Side-chain swaps in a minibinder against gastrotropin

The target was gastrotropin isoform X3, from Neognathae.

Target sequence: MAFTGKYEFESDENYDDFVKAIGLPSEKVEMGRNCKIVTEVVQNGNDFTWTQHFPGGRTTTNTFTIGKEADMETMGGKKFKATVKMEGGKVVADFPNYHHTAEIAGGKLVELSTASGVTYKRTSKKIA

Starting binder sequence: NMVKRQVEELIDDLMAYTFGYGFFWFFLDFLIELRRKVKVEKDEKILKKYKKELERMLKRYFEN

Structure prediction before any mutation:
Amino acid sequence: MAFTGKYEFESDENYDDFVKAIGLPSEKVEMGRNCKIVTEVVQNGNDFTWTQHFPGGRTTTNTFTIGKEADMETMGGKKFKATVKMEGGKVVADFPNYHHTAEIAGGKLVELSTASGVTYKRTSKKIA
Amino acid sequence: NMVKRQVEELIDDLMAYTFGYGFFWFFLDFLIELRRKVKVEKDEKILKKYKKELERMLKRYFEN
Repeated sequence: MAFTGKYEFESDENYDDFVKAIGLPSEKVEMGRNCKIVTEVVQNGNDFTWTQHFPGGRTTTNTFTIGKEADMETMGGKKFKATVKMEGGKVVADFPNYHHTAEIAGGKLVELSTASGVTYKRTSKKIA
Repeated sequence: NMVKRQVEELIDDLMAYTFGYGFFWFFLDFLIELRRKVKVEKDEKILKKYKKELERMLKRYFEN
């Protein structure tokens, strides 16, 4: 239940270094600076439904159980398999080029994204 | 190559719009790999296929 909520971007740290590290051209930096995707989470024990609301009105929804390999889908219908872990109250996902964690701190969704040795932090406020 | 440059720009646009969002970072891995493939791809039919797919993604999820 701790993660259940709807979250909207509030603040971040290390944006410029991170986008440089993943190879974003300088002319695209301002395009990506302010996150417009809203994250919605429903948690029931180890079962999660994680929905992302895109600016165009589309959504992407993934359901997974902690520790169990799940069939997942990203935007554009790209499918993959992943096992999401829980470590120290943090939801953890690893991919070949990047590591991601999510936790609730002060009622806010705090996400860390690490790629190429650079870590980006995003804090999202609960709006529902 | 004009088509190649167009595909590369579409990849960068998608990276700019989607990085840092939760559990769909398989998409970032996909874009990184696609960028590598596009860099060495010489077949314009394949490049036009990538262009069409990427344009559809941008339109469906970020336009409107």

Every structure and every effect on binding came from a computer prediction, and none was measured.

1. We begin with Phe24Trp in the binder's loop, where phenylalanine lay against the target's Gln52 and Thr74. The predicted effect on binding was neutral. Tryptophan kept Gln52 and reached the target's Trp50, Asn62 and Met72, but the binder's Phe19 lost contacts, perhaps offsetting any gain. Only improvements were carried forward, so the start remained the working design.

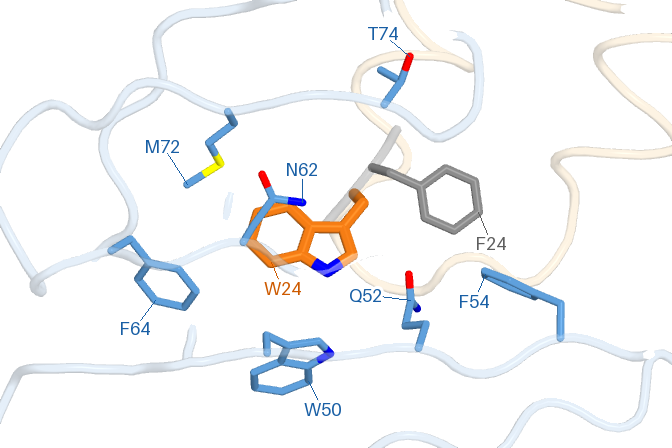
Phe24Trp near target Trp50, Gln52, Asn62 and Met72, with the old side chain gray, the new one orange and target residues blue. Dashes in these pictures mark polar contacts in a single prediction; only those that persist from model to model count as bonds in the text.

2. Met57Ser changed a methionine in the binder's third helix that touched target Gly76 and Lys78. Computed binding was essentially unaltered. Serine kept only Gly76, suggesting that the reach to Lys78 mattered little.

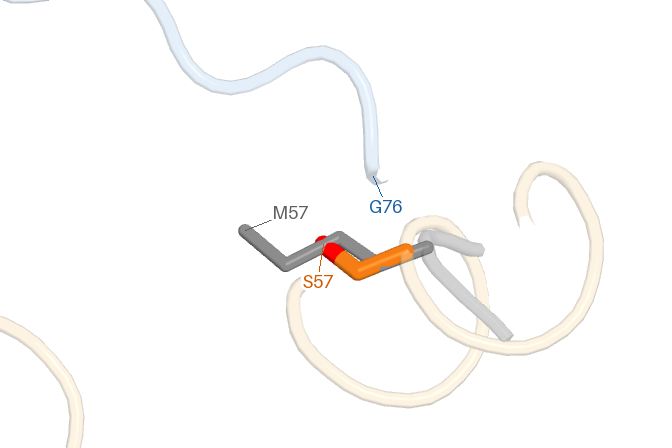
Met57Ser beside target Gly76, with the old binder laid onto the new pose.

3. Phe30Arg, in the binder's second helix, replaced a ring resting on target Lys78. The prediction flagged it as possibly making no difference to affinity. Arginine still met Lys78, bringing two positive charges together, and new contacts elsewhere may have balanced that cost.

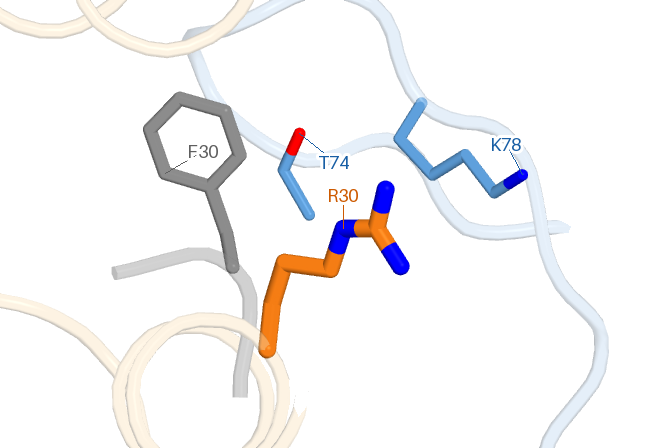
Phe30Arg with target Thr74 and Lys78.

4. Trp25Phe shrank a loop residue that sat against target Phe95, Tyr98 and His100. Checked in silico, it looked like a wash. Phenylalanine exchanged His100 for target Ala93 and kept the others, so the smaller ring apparently served about as well.

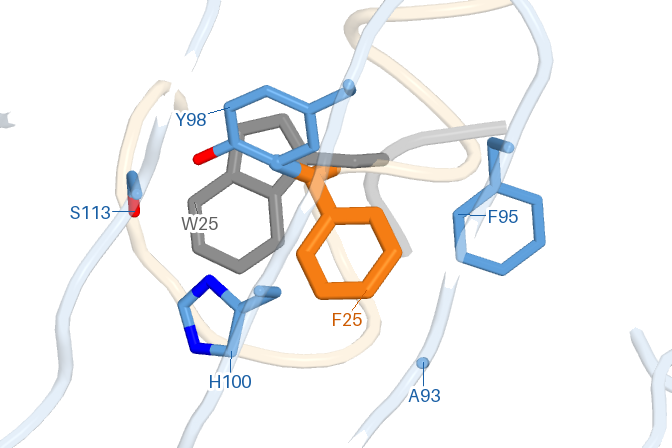
Trp25Phe among target Ala93, Phe95, Tyr98 and His100.

5. This trial combined Phe27Glu, Asp29Glu and Arg35Leu in the second helix. Phe27 touched target Thr74, Asp29 met target Phe95 and hydrogen-bonded to Asn97, and Arg35 grazed target Ile22 and Gly23. The trio came in with no predicted change from the working design. Glu27 hydrogen-bonded to target Thr74 and the Gly76 backbone, Glu29 added a bond to the target's Tyr98 backbone, and Leu35 had no lasting contact. Gains and losses may have cancelled.

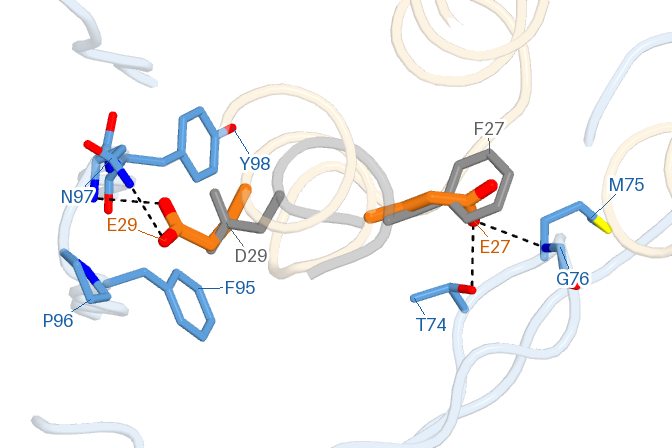
Asp29Glu and Phe27Glu with target Thr74, Gly76, Asn97 and Tyr98.

6. Phe23Glu replaced a loop ring that only brushed target Gln52. The predicted effect on binding was favorable, and this became the working design. Glutamate lay against target Phe54, Thr74 and Met75 and hydrogen-bonded to the Met75 backbone, while the binder's Gly22 backbone bonded to Gln52. A flexible polar side chain probably fitted here better than the ring.

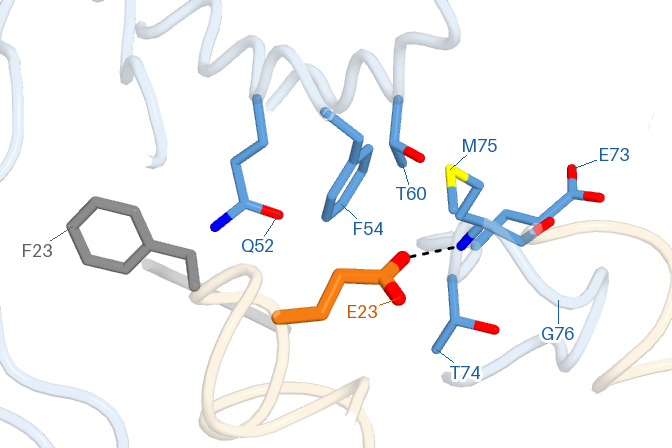
Phe23Glu near target Gln52, Phe54, Thr74 and Met75, with the old binder laid onto the new pose.

7. Next came Phe24Pro, at a loop residue that now touched target His100. Binding was computed to be about the same. Proline kept that contact, which suggested the ring was dispensable.

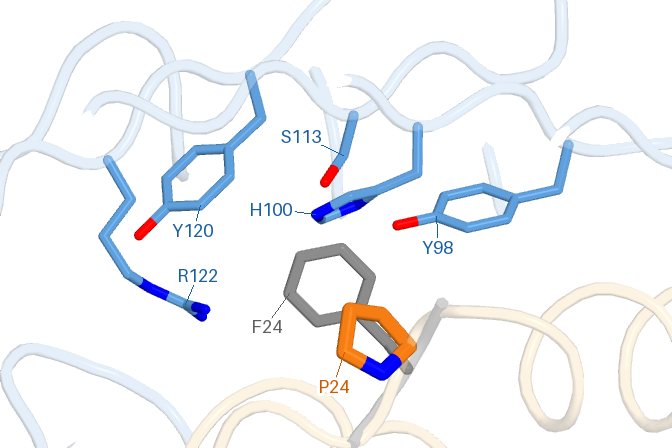
Phe24Pro near target Tyr98 and His100.

8. Glu23Gln removed the charge from the loop residue lying against target Phe54, Thr74 and Met75. It was flagged as a possible tie in predicted affinity. Glutamine gave up those contacts, and its backbone bonded to target Gln52. The earlier gain therefore may have owed more to exchanging phenylalanine for a polar residue than to the charge or the Met75 bond.

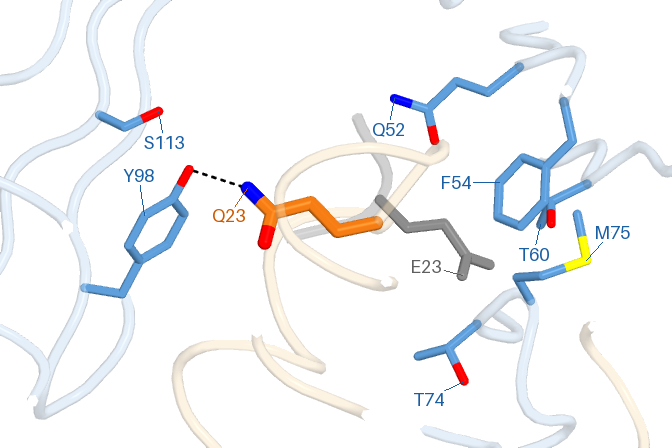
Glu23Gln with target Gln52, Phe54, Thr74 and Met75.

9. Asp12Gly, Asp13Asn and Tyr17Phe came together in the first helix. Asp12 touched target Pro25 and Lys28, Asp13 formed a salt bridge with that lysine, and Tyr17 leaned on target Met31. In silico, this looked like a large downgrade. The binder could not be placed reliably, so no new contacts could be read. Removing two acids near Lys28 or loosening the helix with glycine could have been responsible, but no swap was isolated.

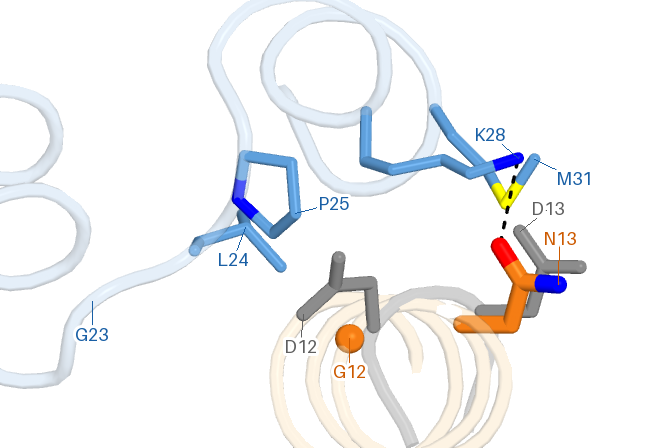
Asp12Gly and Asp13Asn near target Pro25, Lys28 and Met31.

10. Phe19Val trimmed a first-helix residue nestled among target Tyr15, Phe18, Val19 and Tyr120. It registered as a predicted improvement on the working design and was kept. Valine touched the same residues, so its contacts did not explain the gain. A smaller hydrophobic group may have let the binder settle differently, as its Asp13 now also reached target Met31.

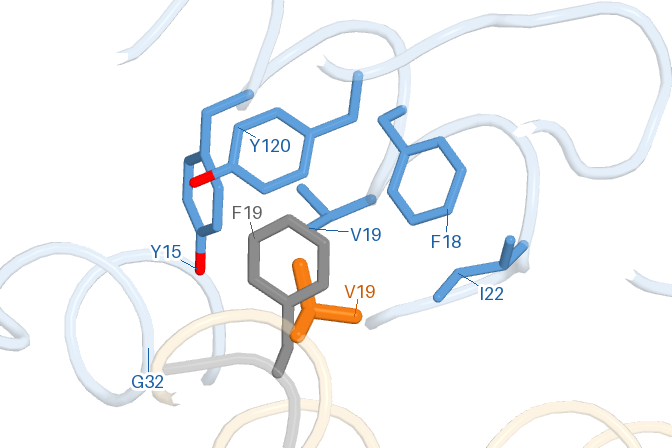
Phe19Val among target Tyr15, Phe18, Val19 and Tyr120.

11. Asp13Ile replaced the first-helix acid that paired with target Lys28 and touched Met31. The modelled effect on binding was detrimental. Isoleucine touched both residues but could not form the salt bridge, the likely reason for the loss.

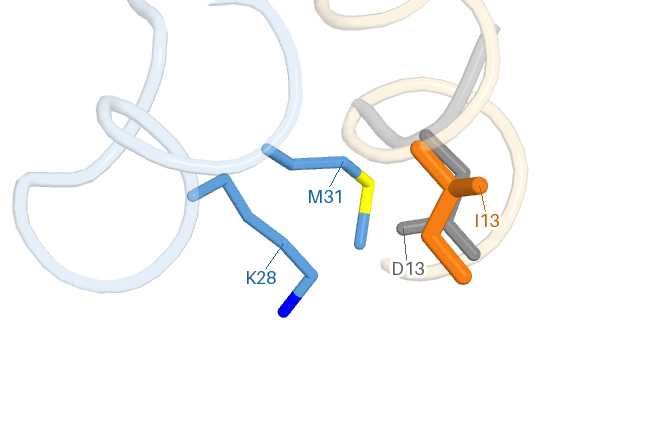
Asp13Ile with target Lys28 and Met31.

12. Phe24Pro was tried again, with the loop phenylalanine now against target Ala93 and His100. Computed binding stayed about level. Proline retained only His100, and new contacts from the binder's Tyr21 and Glu23 may have compensated.

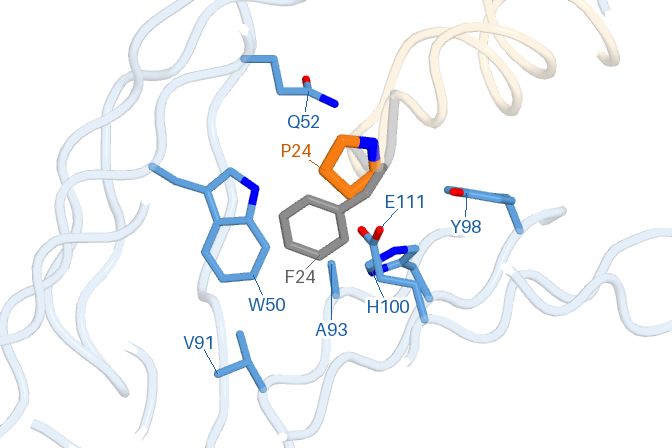
Phe24Pro near target Ala93, Tyr98 and His100.

13. Asp13Trp put a large ring in place of the aspartate that bridged to target Lys28 and met Met31. The prediction flagged a loss of affinity. Tryptophan touched both without the bridge, and the binder's Val19 lost some packing. As with isoleucine, hydrophobic contact seemed a poor substitute for the charge pair.

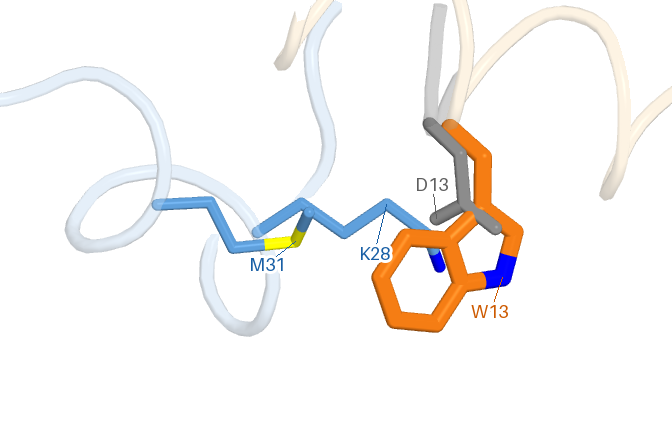
Asp13Trp with target Lys28 and Met31.

14. Gly20Val, Gly22Asp and Arg35Gln altered the first helix, loop and second helix. The glycine backbones hydrogen-bonded to target Arg122 and Gln52, respectively, and Arg35 to the backbone of target Ile22 and Gly23. Checked computationally, the combination looked like a severe downgrade. Val20 met target Met31, Gly32 and Cys35, Asp22 and Gln35 only skimmed the target, and all those bonds disappeared. Side chains may have crowded the glycine sites, though the blame could not be divided.

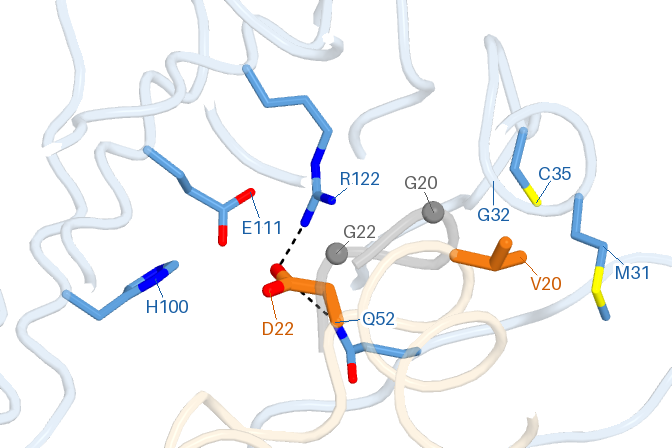
Gly22Asp and Gly20Val near target Met31, Cys35, Gln52 and Arg122.

15. Phe26Gly removed a loop ring that rested on target Phe80 and Phe95. It came in ahead of the working design in predicted binding and replaced it. The glycine backbone hydrogen-bonded to target Tyr98, and neighboring contacts shifted, with the binder's Phe24 reaching target Phe18. Less bulk and more backbone freedom probably let the loop reseat.

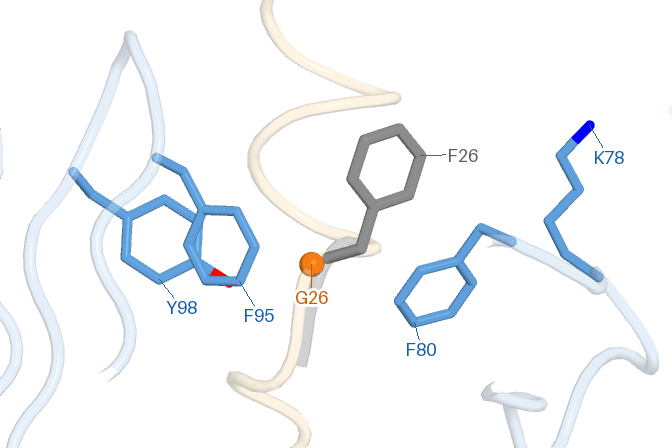
Phe26Gly with target Phe80, Phe95 and Tyr98.

16. This trial joined Phe24Pro in the loop with Phe27Glu and Arg35Gln in the second helix. Phe24 now lay among target Phe18, Tyr98, His100, Ser113 and Tyr120, Phe27 touched target Thr74 and Lys78, and Arg35 bonded to the backbone of target Ile22 and Gly23. The predicted effect was favorable, and all three swaps were kept. Pro24 touched target Gln52 and His100, Glu27 hydrogen-bonded to target Thr74 and the Gly76 backbone, and Gln35 made no persistent contact. A stiffer loop and new polar bonds may have helped. Each swap had appeared earlier without a gain, however, so the combination or the altered loop probably mattered.

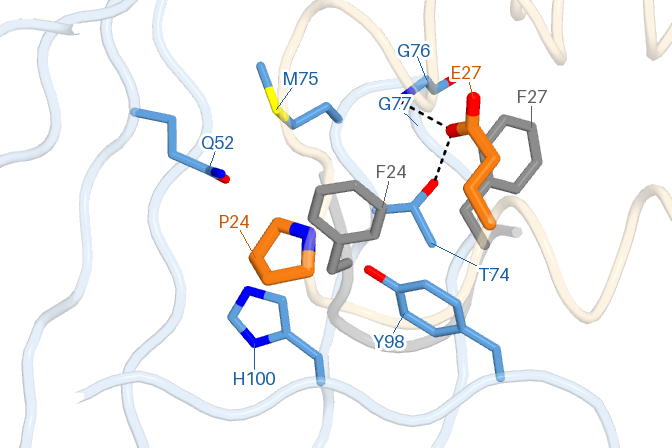
Phe24Pro and Phe27Glu with target Gln52, Thr74, Gly76 and His100.

That last variant ranked best overall, with predicted binding far better than the start. It carried Phe19Val, Phe23Glu, Phe24Pro, Phe26Gly, Phe27Glu and Arg35Gln.

Final binder sequence: NMVKRQVEELIDDLMAYTVGYGEPWGELDFLIELQRKVKVEKDEKILKKYKKELERMLKRYFEN

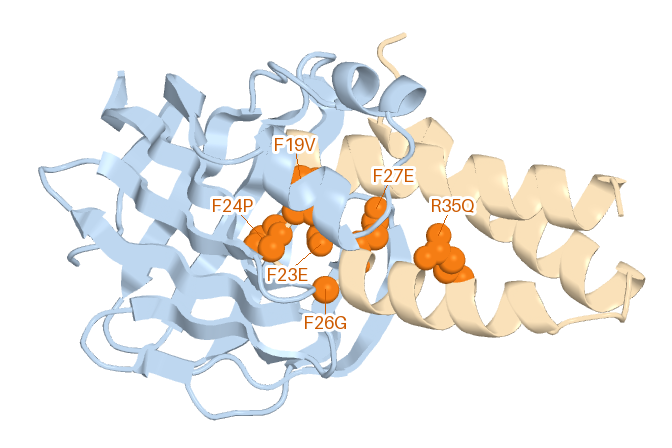
The whole final complex, with the target pale blue, the binder pale orange and side chains that differ from the start as orange spheres.

So what did this target want? In the binder's first helix, the predictions favored an acid at position 13 facing target Lys28, alongside the binder's Glu9 and Asp12. At position 19, they preferred compact valine to phenylalanine against a largely aromatic patch.

In the loop, they favored a polar residue at 23, charged or not, and glycine at 26. Position 24 accepted proline, and 25 accepted either aromatic tried, with tryptophan ending up among target Trp50, Phe64, Met72 and Phe80. In the second helix, the best model used acids at 27 and 29 to hydrogen-bond with target Thr74 and Asn97. In the third, it paired Glu53 with target Lys78 and Arg60 with target Glu73.

The predictions argued against hydrophobic replacements at binder position 13. Less certainly, because those swaps came in groups, they argued against removing both acids at 12 and 13 or adding side chains at Gly20 and Gly22. Overall, they favored paired charges and a less bulky, more polar loop.